Researcher: The target is a bacterial transposase, with this sequence: MPITYPGHYEVRRVSRNGGIRWGSCWVNVSHVLAELDVGFEEIDDGLWEVYFGPVWLGRLHETTGRIIDHLGRAARRKGGNHKGKVLPIS

The starting design is a 91-residue minibinder: QSEIDRILDEAEYILDNDPNGFEKVYEIIYRVLELAPSSREVYERAIRWVRRMIRRAQKGELSEEEKEQLKKAMLALLLNLLEDLEAEANQ

Here is the predicted structure of the unmutated complex.
């Protein structure tokens, strides 16, 4: 049976970059899940368990716009931390 | 990071091209899990599901959509485990 989510979950499709829009925020999820649906189950005000099917991806904290795993790490996009790096050639 | 990306690219290639790709990538997942045992409880449900789905694939019971979902779940799981392993190595 294909992966589906219960009706009380919020569902978002992951962009090619590995993120989603959540309200006014961009939230990094996982680059390997690009173009796939990820489920969000609210467990407290502004706190969501995040899943791809049976695979737990962490907890979304709406206050920071970050998904935090069991080790306290924030999810990131592929190549997501190199900022403003410009090659010297045009 | 670039090593994790390289491993994921190789795993995806195996999943796309090797007739035994699911089993081979499962072995990689299991070995990484042995090296990062603190992650075992976190992903136990996912690992059991992957095993069950691989057995179904071996019996010809999965649709193409279900095989694609299995592939993506395995890659997501492997990514998380490799990042866990990297975090332990950096302590």
């Amino acid at each position: 049976m294909p992966i589906t989510y219960p009706g009380h979950y919020e569902v978002r499709r992951v962009s090619r970059n590995g993120g989603i829009r959540w309200g006014s925020c961009w939230v990094n999820v996982s680059h390997v899940l690009a173009e796939l649906d990820v489920g969000f189950e609210e467990i407290d005000d502004g706190l969501w368990e995040v899943y791809f099917g049976p695979v737990w991806l962490g907890r979304l904290h709406e206050t920071t716009g970050r998904i935090i795993d069991h080790l306290g790490r924030a999810a990131r996009r592929k190549g997501g931390n190199h900022k403003g790096k410009v090659l010297p050639i045009s | 990071q670039s090593e994790i990306d390289r491993i994921l690219d190789e795993a995806e290639y195996i999943l796309d091209n090797d007739p035994n790709g699911f089993e081979k990538v499962y072995e990689i997942i299991y070995r990484v899990l042995e090296l990062a045992p603190s992650s075992r409880e976190v992903y136990e449900r996912a690992i059991r599901w992957v095993r069950r789905m691989i057995r179904r694939a071996q019996k010809g019971e999965l649709s193409e959509e279900e095989k694609e979902q299995l592939k993506k779940a395995m890659l997501a799981l492997l990514l998380n485990l490799l990042e866990d392993l990297e975090a332990e190595a950096n302590q």

How does it sit?

Modeller: Its third helix lies against target Pro54, Val55, Trp56 and His70. Its fourth runs from the target's N-terminus, across hydrophobic Leu36, Phe52, Leu33 and Val32, to target Arg73 and Arg76. All structures and binding effects here are computed predictions, not laboratory measurements.

Researcher: The first round puts glutamate in place of Lys72 and isoleucine in place of Glu83. What happens?

Modeller: Lys72 rests on target Leu36 and Phe52, while Glu83 forms a salt bridge with target Arg76. The variant is far less likely to bind, by the model, and has no reliable pose. Acid beside a hydrophobic patch or the missing bridge could be responsible.

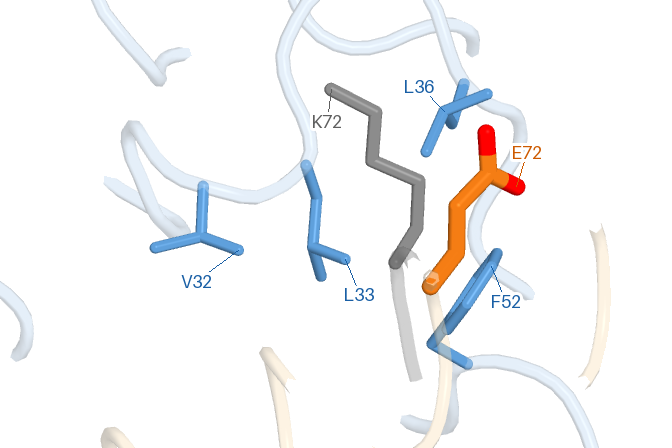
Glutamate in place of Lys72 near target Leu36 and Phe52, with the old side chain gray, the new orange and target residues blue. Each close-up shows one of several predicted models, with close polar atoms joined by dashes; a bond that most other predictions lack is treated as absent in the text.

Researcher: What about arginine in place of Glu66 and valine in place of Ala87?

Modeller: Glu66 hydrogen-bonds to the backbone of target Met1; Ala87 grazes target Leu71 and Arg73. The model makes binding much less likely and cannot place the binder confidently. Positive charge may suit the target's N-terminus poorly.

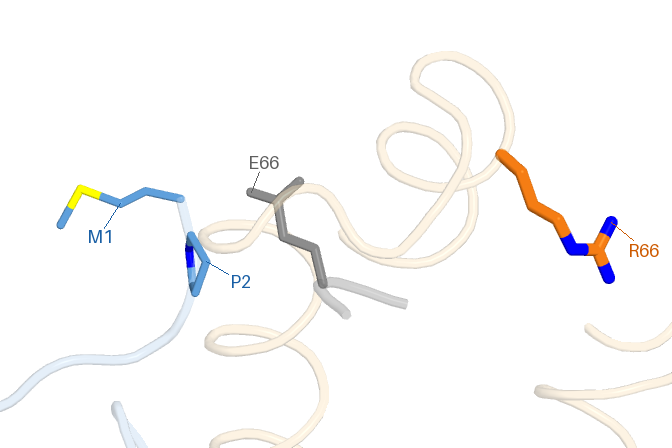
Arginine in place of Glu66, overlaid on the earlier pose beside target Met1 and Pro2.

Researcher: And leucine in place of Val42, with tryptophan in place of Asp84?

Modeller: Val42 touches target Trp56 and His70; Asp84 hydrogen-bonds to that histidine and pairs with target Arg73. Binding is predicted to be less likely. Leucine keeps valine's contacts, but tryptophan merely leans on the histidine, and the bridge to target Arg76 also goes. Losing those polar links probably matters.

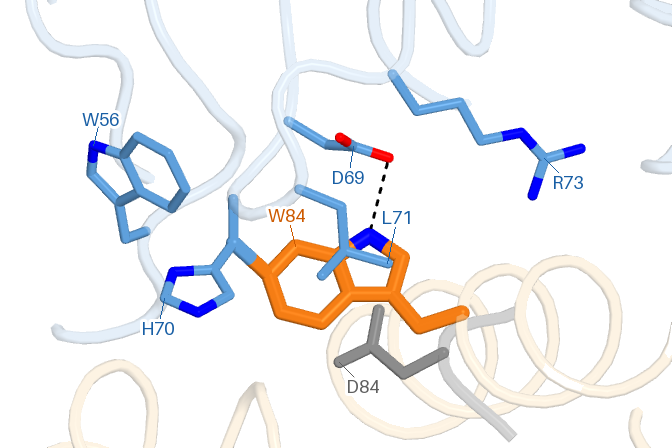
Tryptophan in place of Asp84, near target His70 and Arg73.

Researcher: Glycine in place of Asp5, lysine in place of Glu66 and glycine in place of Ala87?

Modeller: Asp5 and Ala87 only brush the target, whereas Glu66 holds its N-terminus. By the model, this design is far less likely to bind. No dependable pose emerges; glycines may loosen the helices, and position 66 again turns positive.

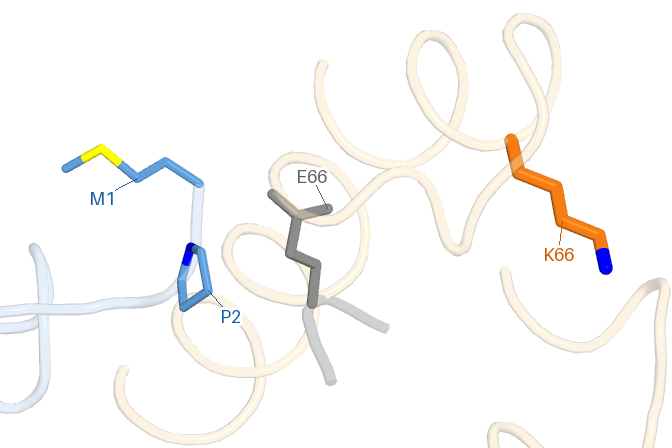
Lysine in place of Glu66, overlaid on the earlier pose beside target Met1 and Pro2.

Researcher: How about methionine in place of Glu66 and aspartate in place of Glu83?

Modeller: These glutamates reach target Met1 and Arg76, respectively. The variant is about as likely to bind, by the model, so the parent sequence stays. Methionine touches target Met1 without the hydrogen bond, suggesting that bond is dispensable, and aspartate preserves the salt bridge.

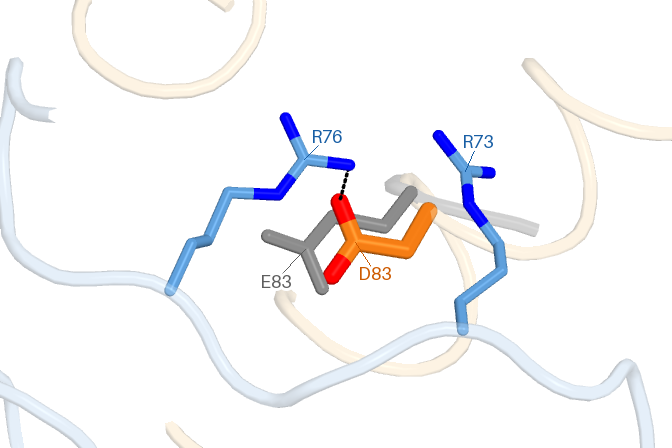
Aspartate in place of Glu83, with target Arg73 and Arg76.

Researcher: Methionine in place of Leu8, phenylalanine in place of Glu66 and valine in place of Gln69?

Modeller: Leu8 skims target His31 and Val32, Glu66 meets target Met1 and Pro2, and Gln69 hydrogen-bonds to the backbone of target Ile3. The model rates binding less likely. Phenylalanine touches target Met1, and valine target Ile3 and Phe52, but neither side chain can hydrogen-bond, which may matter more at 69.

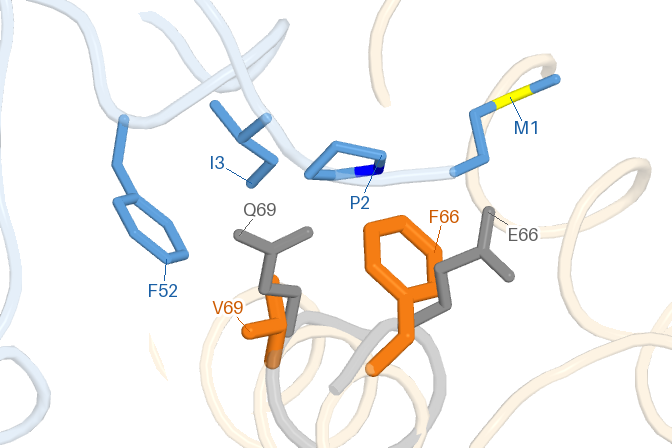
Valine in place of Gln69 and phenylalanine in place of Glu66, near target Met1, Ile3 and Phe52.

Researcher: What of glutamine in place of Leu8 and lysine in place of Gln69?

Modeller: Leu8 is peripheral, while Gln69 lies against target Pro2 and Ile3. Predicted binding becomes far less likely, with no trustworthy pose. Lysine cannot accept a hydrogen bond from the target backbone, one possible cause.

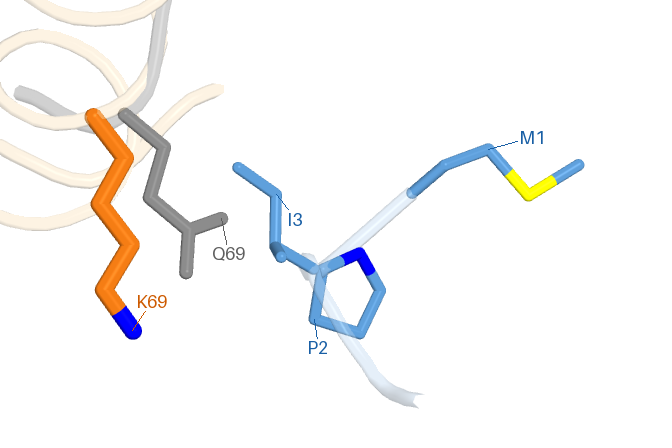
Lysine in place of Gln69, beside target Pro2 and Ile3.

Researcher: Valine in place of Ala73, with glutamine in place of Glu83?

Modeller: Ala73 sits on target Phe52, and Glu83 pairs with target Arg76. This pair is less likely to bind, by the model. Valine adds contact with target Pro54, but binder Ala76 leaves target Leu33 and the salt bridge disappears. Either extra bulk or lost charge could explain it.

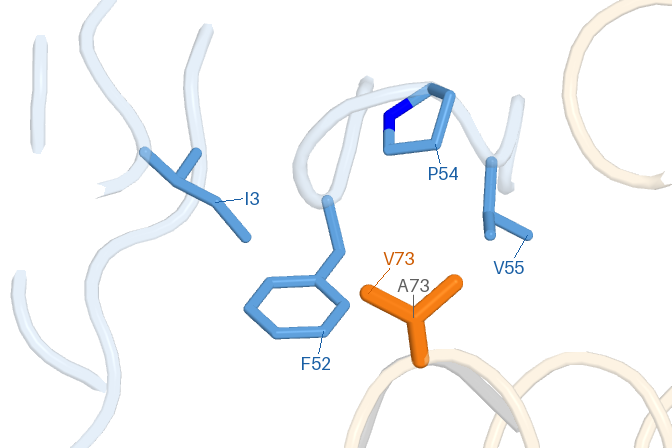
Valine in place of Ala73, near target Phe52 and Pro54.

Researcher: Asparagine in place of Asp9 and leucine in place of Ala89?

Modeller: Neither position, in the first and fourth helices, steadily touches the target. The model finds binding more likely, and this becomes the parent sequence. The new residues make no steady contact either, so contacts don't explain the gain.

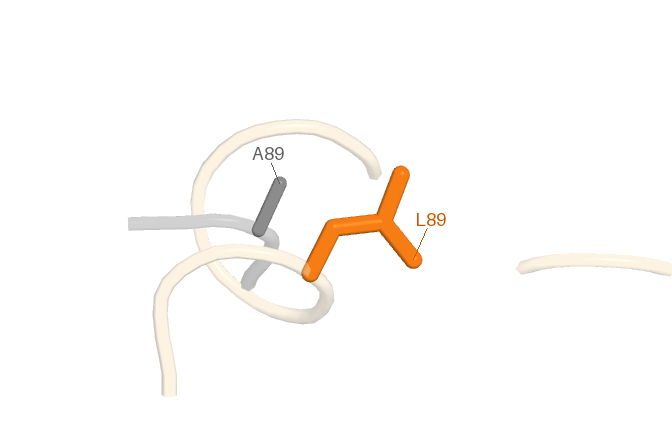
Leucine in place of Ala89, with no target residue close enough to draw.

Researcher: Isoleucine in place of Ala46 and aspartate in place of Glu83?

Modeller: Ala46 nestles against target Val55; Glu83 bridges to target Arg76. Binding is much less likely, by the model, and the pose is uncertain. Since aspartate was tolerated earlier, crowding by isoleucine is the likelier cause.

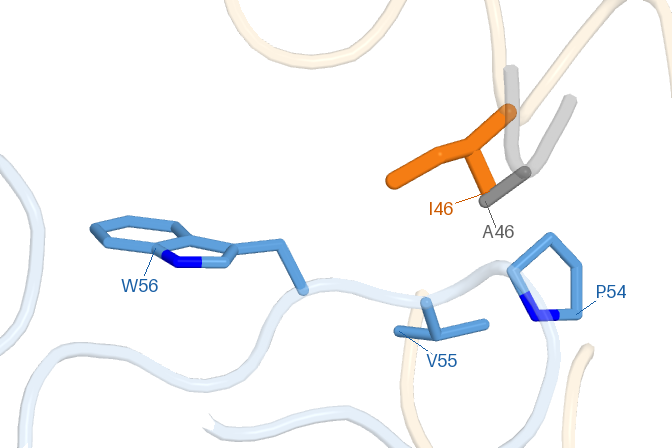
Isoleucine in place of Ala46, against target Pro54, Val55 and Trp56.

Researcher: What follows from phenylalanine in place of Leu8 and histidine in place of Tyr43?

Modeller: Leu8 grazes target His31 and Val32, and Tyr43 rests on target His70. The modelled chance of binding falls sharply, leaving no convincing pose. Altered ring packing at 43 or added bulk at 8 might be responsible.

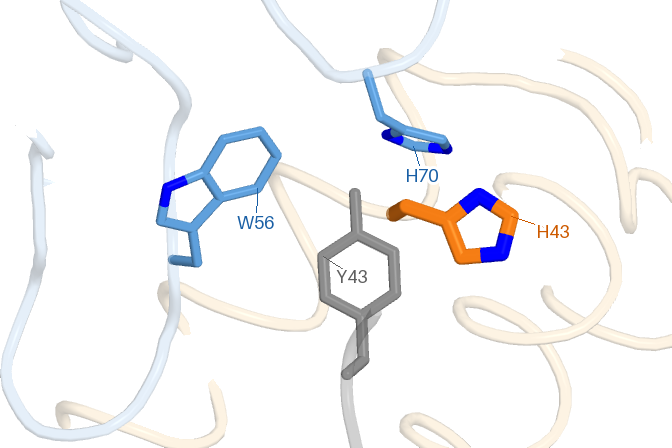
Histidine in place of Tyr43, overlaid on the earlier pose near target Trp56 and His70.

Researcher: Phenylalanine in place of Arg45 and glutamate in place of Asp84?

Modeller: Arg45 brushes target Pro54; Asp84 bonds to target His70 and Arg73, close to target Asp69. The model judges binding far less likely and settles on no pose. A longer acid may fit that polar cluster badly, though the mutations aren't separated.

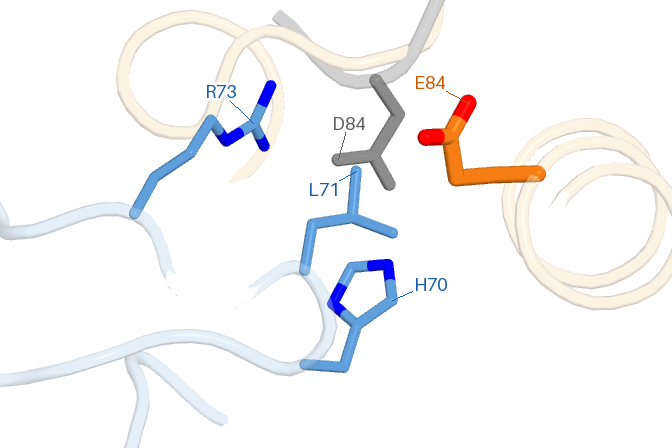
Glutamate in place of Asp84, overlaid on the earlier pose near target His70 and Arg73.

Researcher: Isoleucine in place of Glu65 and glutamate in place of Gln69?

Modeller: Both original residues touch target Pro2, and Gln69 bonds to the backbone of target Ile3. This variant is more likely to bind, by the model, and both mutations join the parent sequence. The contacts persist. Isoleucine may suit the proline ring better, and glutamate may accept the hydrogen bond more readily.

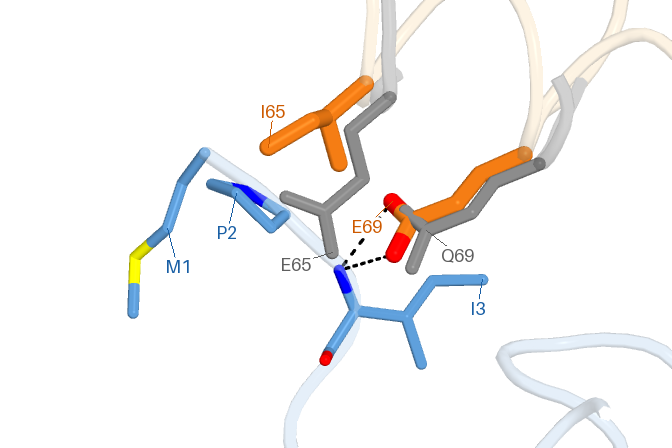
Glutamate in place of Gln69 and isoleucine in place of Glu65, beside target Pro2 and Ile3.

Researcher: Aspartate in place of Glu66, lysine in place of Glu69 and arginine in place of Glu83?

Modeller: The first two hold the target's N-terminus, while Glu83's backbone bonds to target Arg73. Binding comes out far less likely in the model. Both N-terminal hydrogen bonds vanish, and Arg83, despite bonding to target Ala74's backbone, sits near target Arg73 and Arg76, probably repelling them.

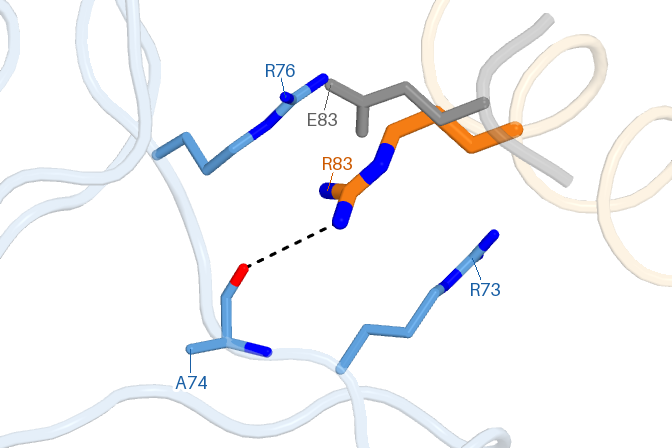
Arginine in place of Glu83, near target Arg73, Ala74 and Arg76.

Researcher: Phenylalanine in place of Tyr26 and methionine in place of Leu35?

Modeller: Both sit in the second helix without steady target contact. The result is far less likely to bind, by the model. Neither replacement gains a steady contact, so the interface offers no explanation.

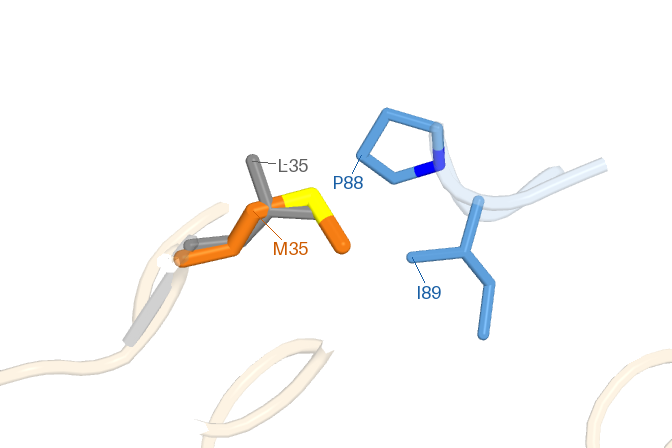
Methionine in place of Leu35 near target Pro88 and Ile89, with the old binder overlaid on the new pose.

Researcher: Arginine in place of Glu69 and valine in place of Glu83?

Modeller: Glu69 bonds to target Ile3's backbone, and Glu83's backbone to target Arg73. The prediction is that binding is much less likely, with no reliable placement. Positive charge at 69 and loss of the acid at 83 are again plausible causes.

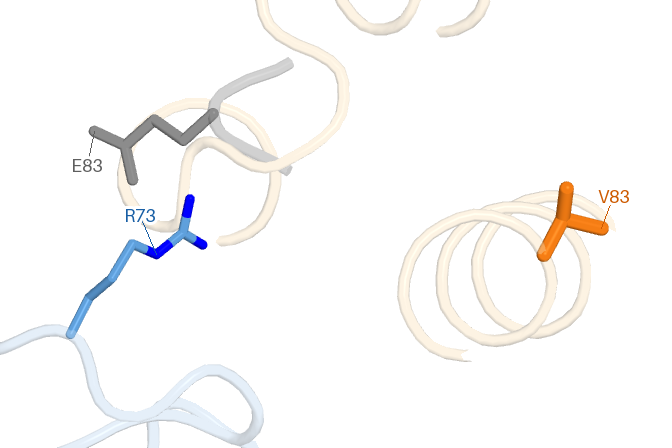
Valine in place of Glu83, overlaid on the earlier pose beside target Arg73.

Researcher: Phenylalanine in place of Ala46 and serine in place of Leu75?

Modeller: Ala46 meets target Val55, and Leu75 target Val32. By the model, binding is far less likely, and no clear pose forms. The ring may not fit at 46, while serine gives up hydrophobic packing.

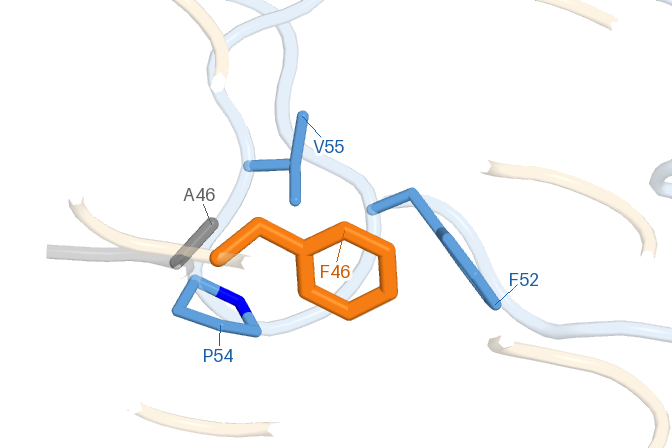
Phenylalanine in place of Ala46, near target Phe52, Pro54 and Val55.

Researcher: Methionine in place of Gln1, valine in place of Leu15 and arginine in place of Glu68?

Modeller: None of the three steadily contacts the target. The model considers this design more likely to bind, making it the parent sequence. Arg68 only grazes target Leu36, but binder Glu3 now engages target Val86 and Leu87, and binder Val32 meets target Ile89. This contact with the target's tail may help, though no single mutation can be credited.

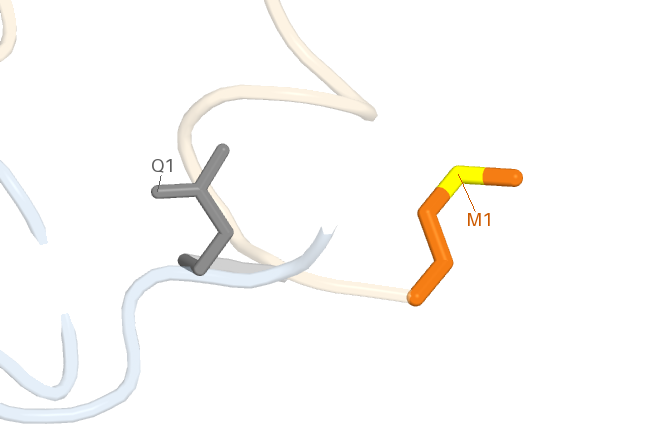
Methionine in place of Gln1, with the old binder overlaid on the new pose and no target residue nearby.

Researcher: Arginine in place of Glu27 and methionine in place of Leu35?

Modeller: Glu27 has no steady target partner; Leu35 now lies on target Pro88. The predicted likelihood of binding drops steeply. Methionine reaches target Pro88 and Ile89, but binder Glu3 loses target Val86 and binder Trp49 loses target Ile3. Both rounds with this methionine fare badly, hinting that it disturbs packing, though it never appears alone.

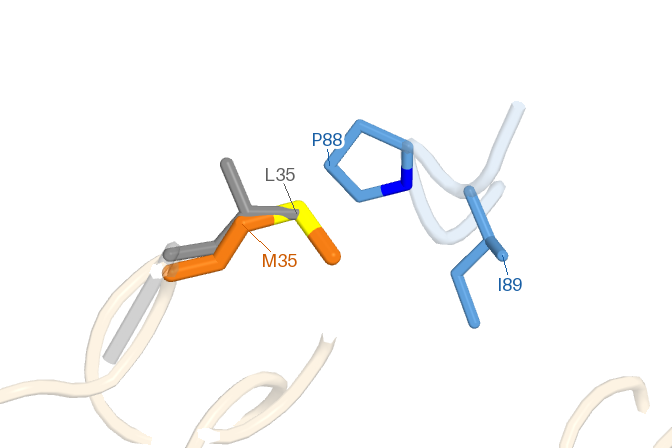
Methionine in place of Leu35, beside target Pro88 and Ile89.

Researcher: Which design is best overall?

Modeller: The current parent sequence, carrying Met1, Asn9, Val15, Ile65, Arg68, Glu69 and Leu89. By the model, it is far more likely to bind than the start, with a confident interface: MSEIDRILNEAEYIVDNDPNGFEKVYEIIYRVLELAPSSREVYERAIRWVRRMIRRAQKGELSEIEKRELKKAMLALLLNLLEDLEAELNQ

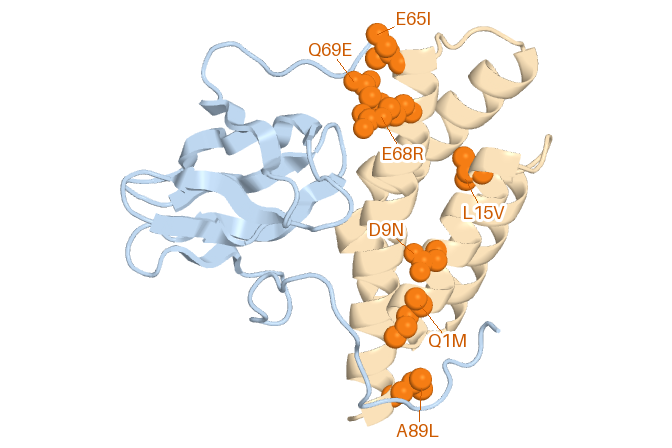
The final complex, target pale blue and binder pale orange, with side chains that differ from the start as orange spheres.

Researcher: What does this target want from a binder?

Modeller: The mutations come in groups, so individual preferences are inferences. At the target's N-terminus, the predictions favor hydrophobic Ile65 together with a hydrogen-bond acceptor, Glu69. Facing the target's arginines, they favor acids: glutamate or aspartate at binder position 83, and aspartate at 84.

Between those ends, they favor small Ala46 and Ala73 against target Val55 and Phe52, surrounded by packing from binder Val42, Tyr43, Trp49, Lys72, Ala76 and Leu79. Binder Glu3, Val32 and Leu35 extend the interface to the target's tail.

The predictions argue against positive charge at binder positions 66, 69 and 83, bulk at 46, removing the acids at 83 and 84, and probably methionine at 35.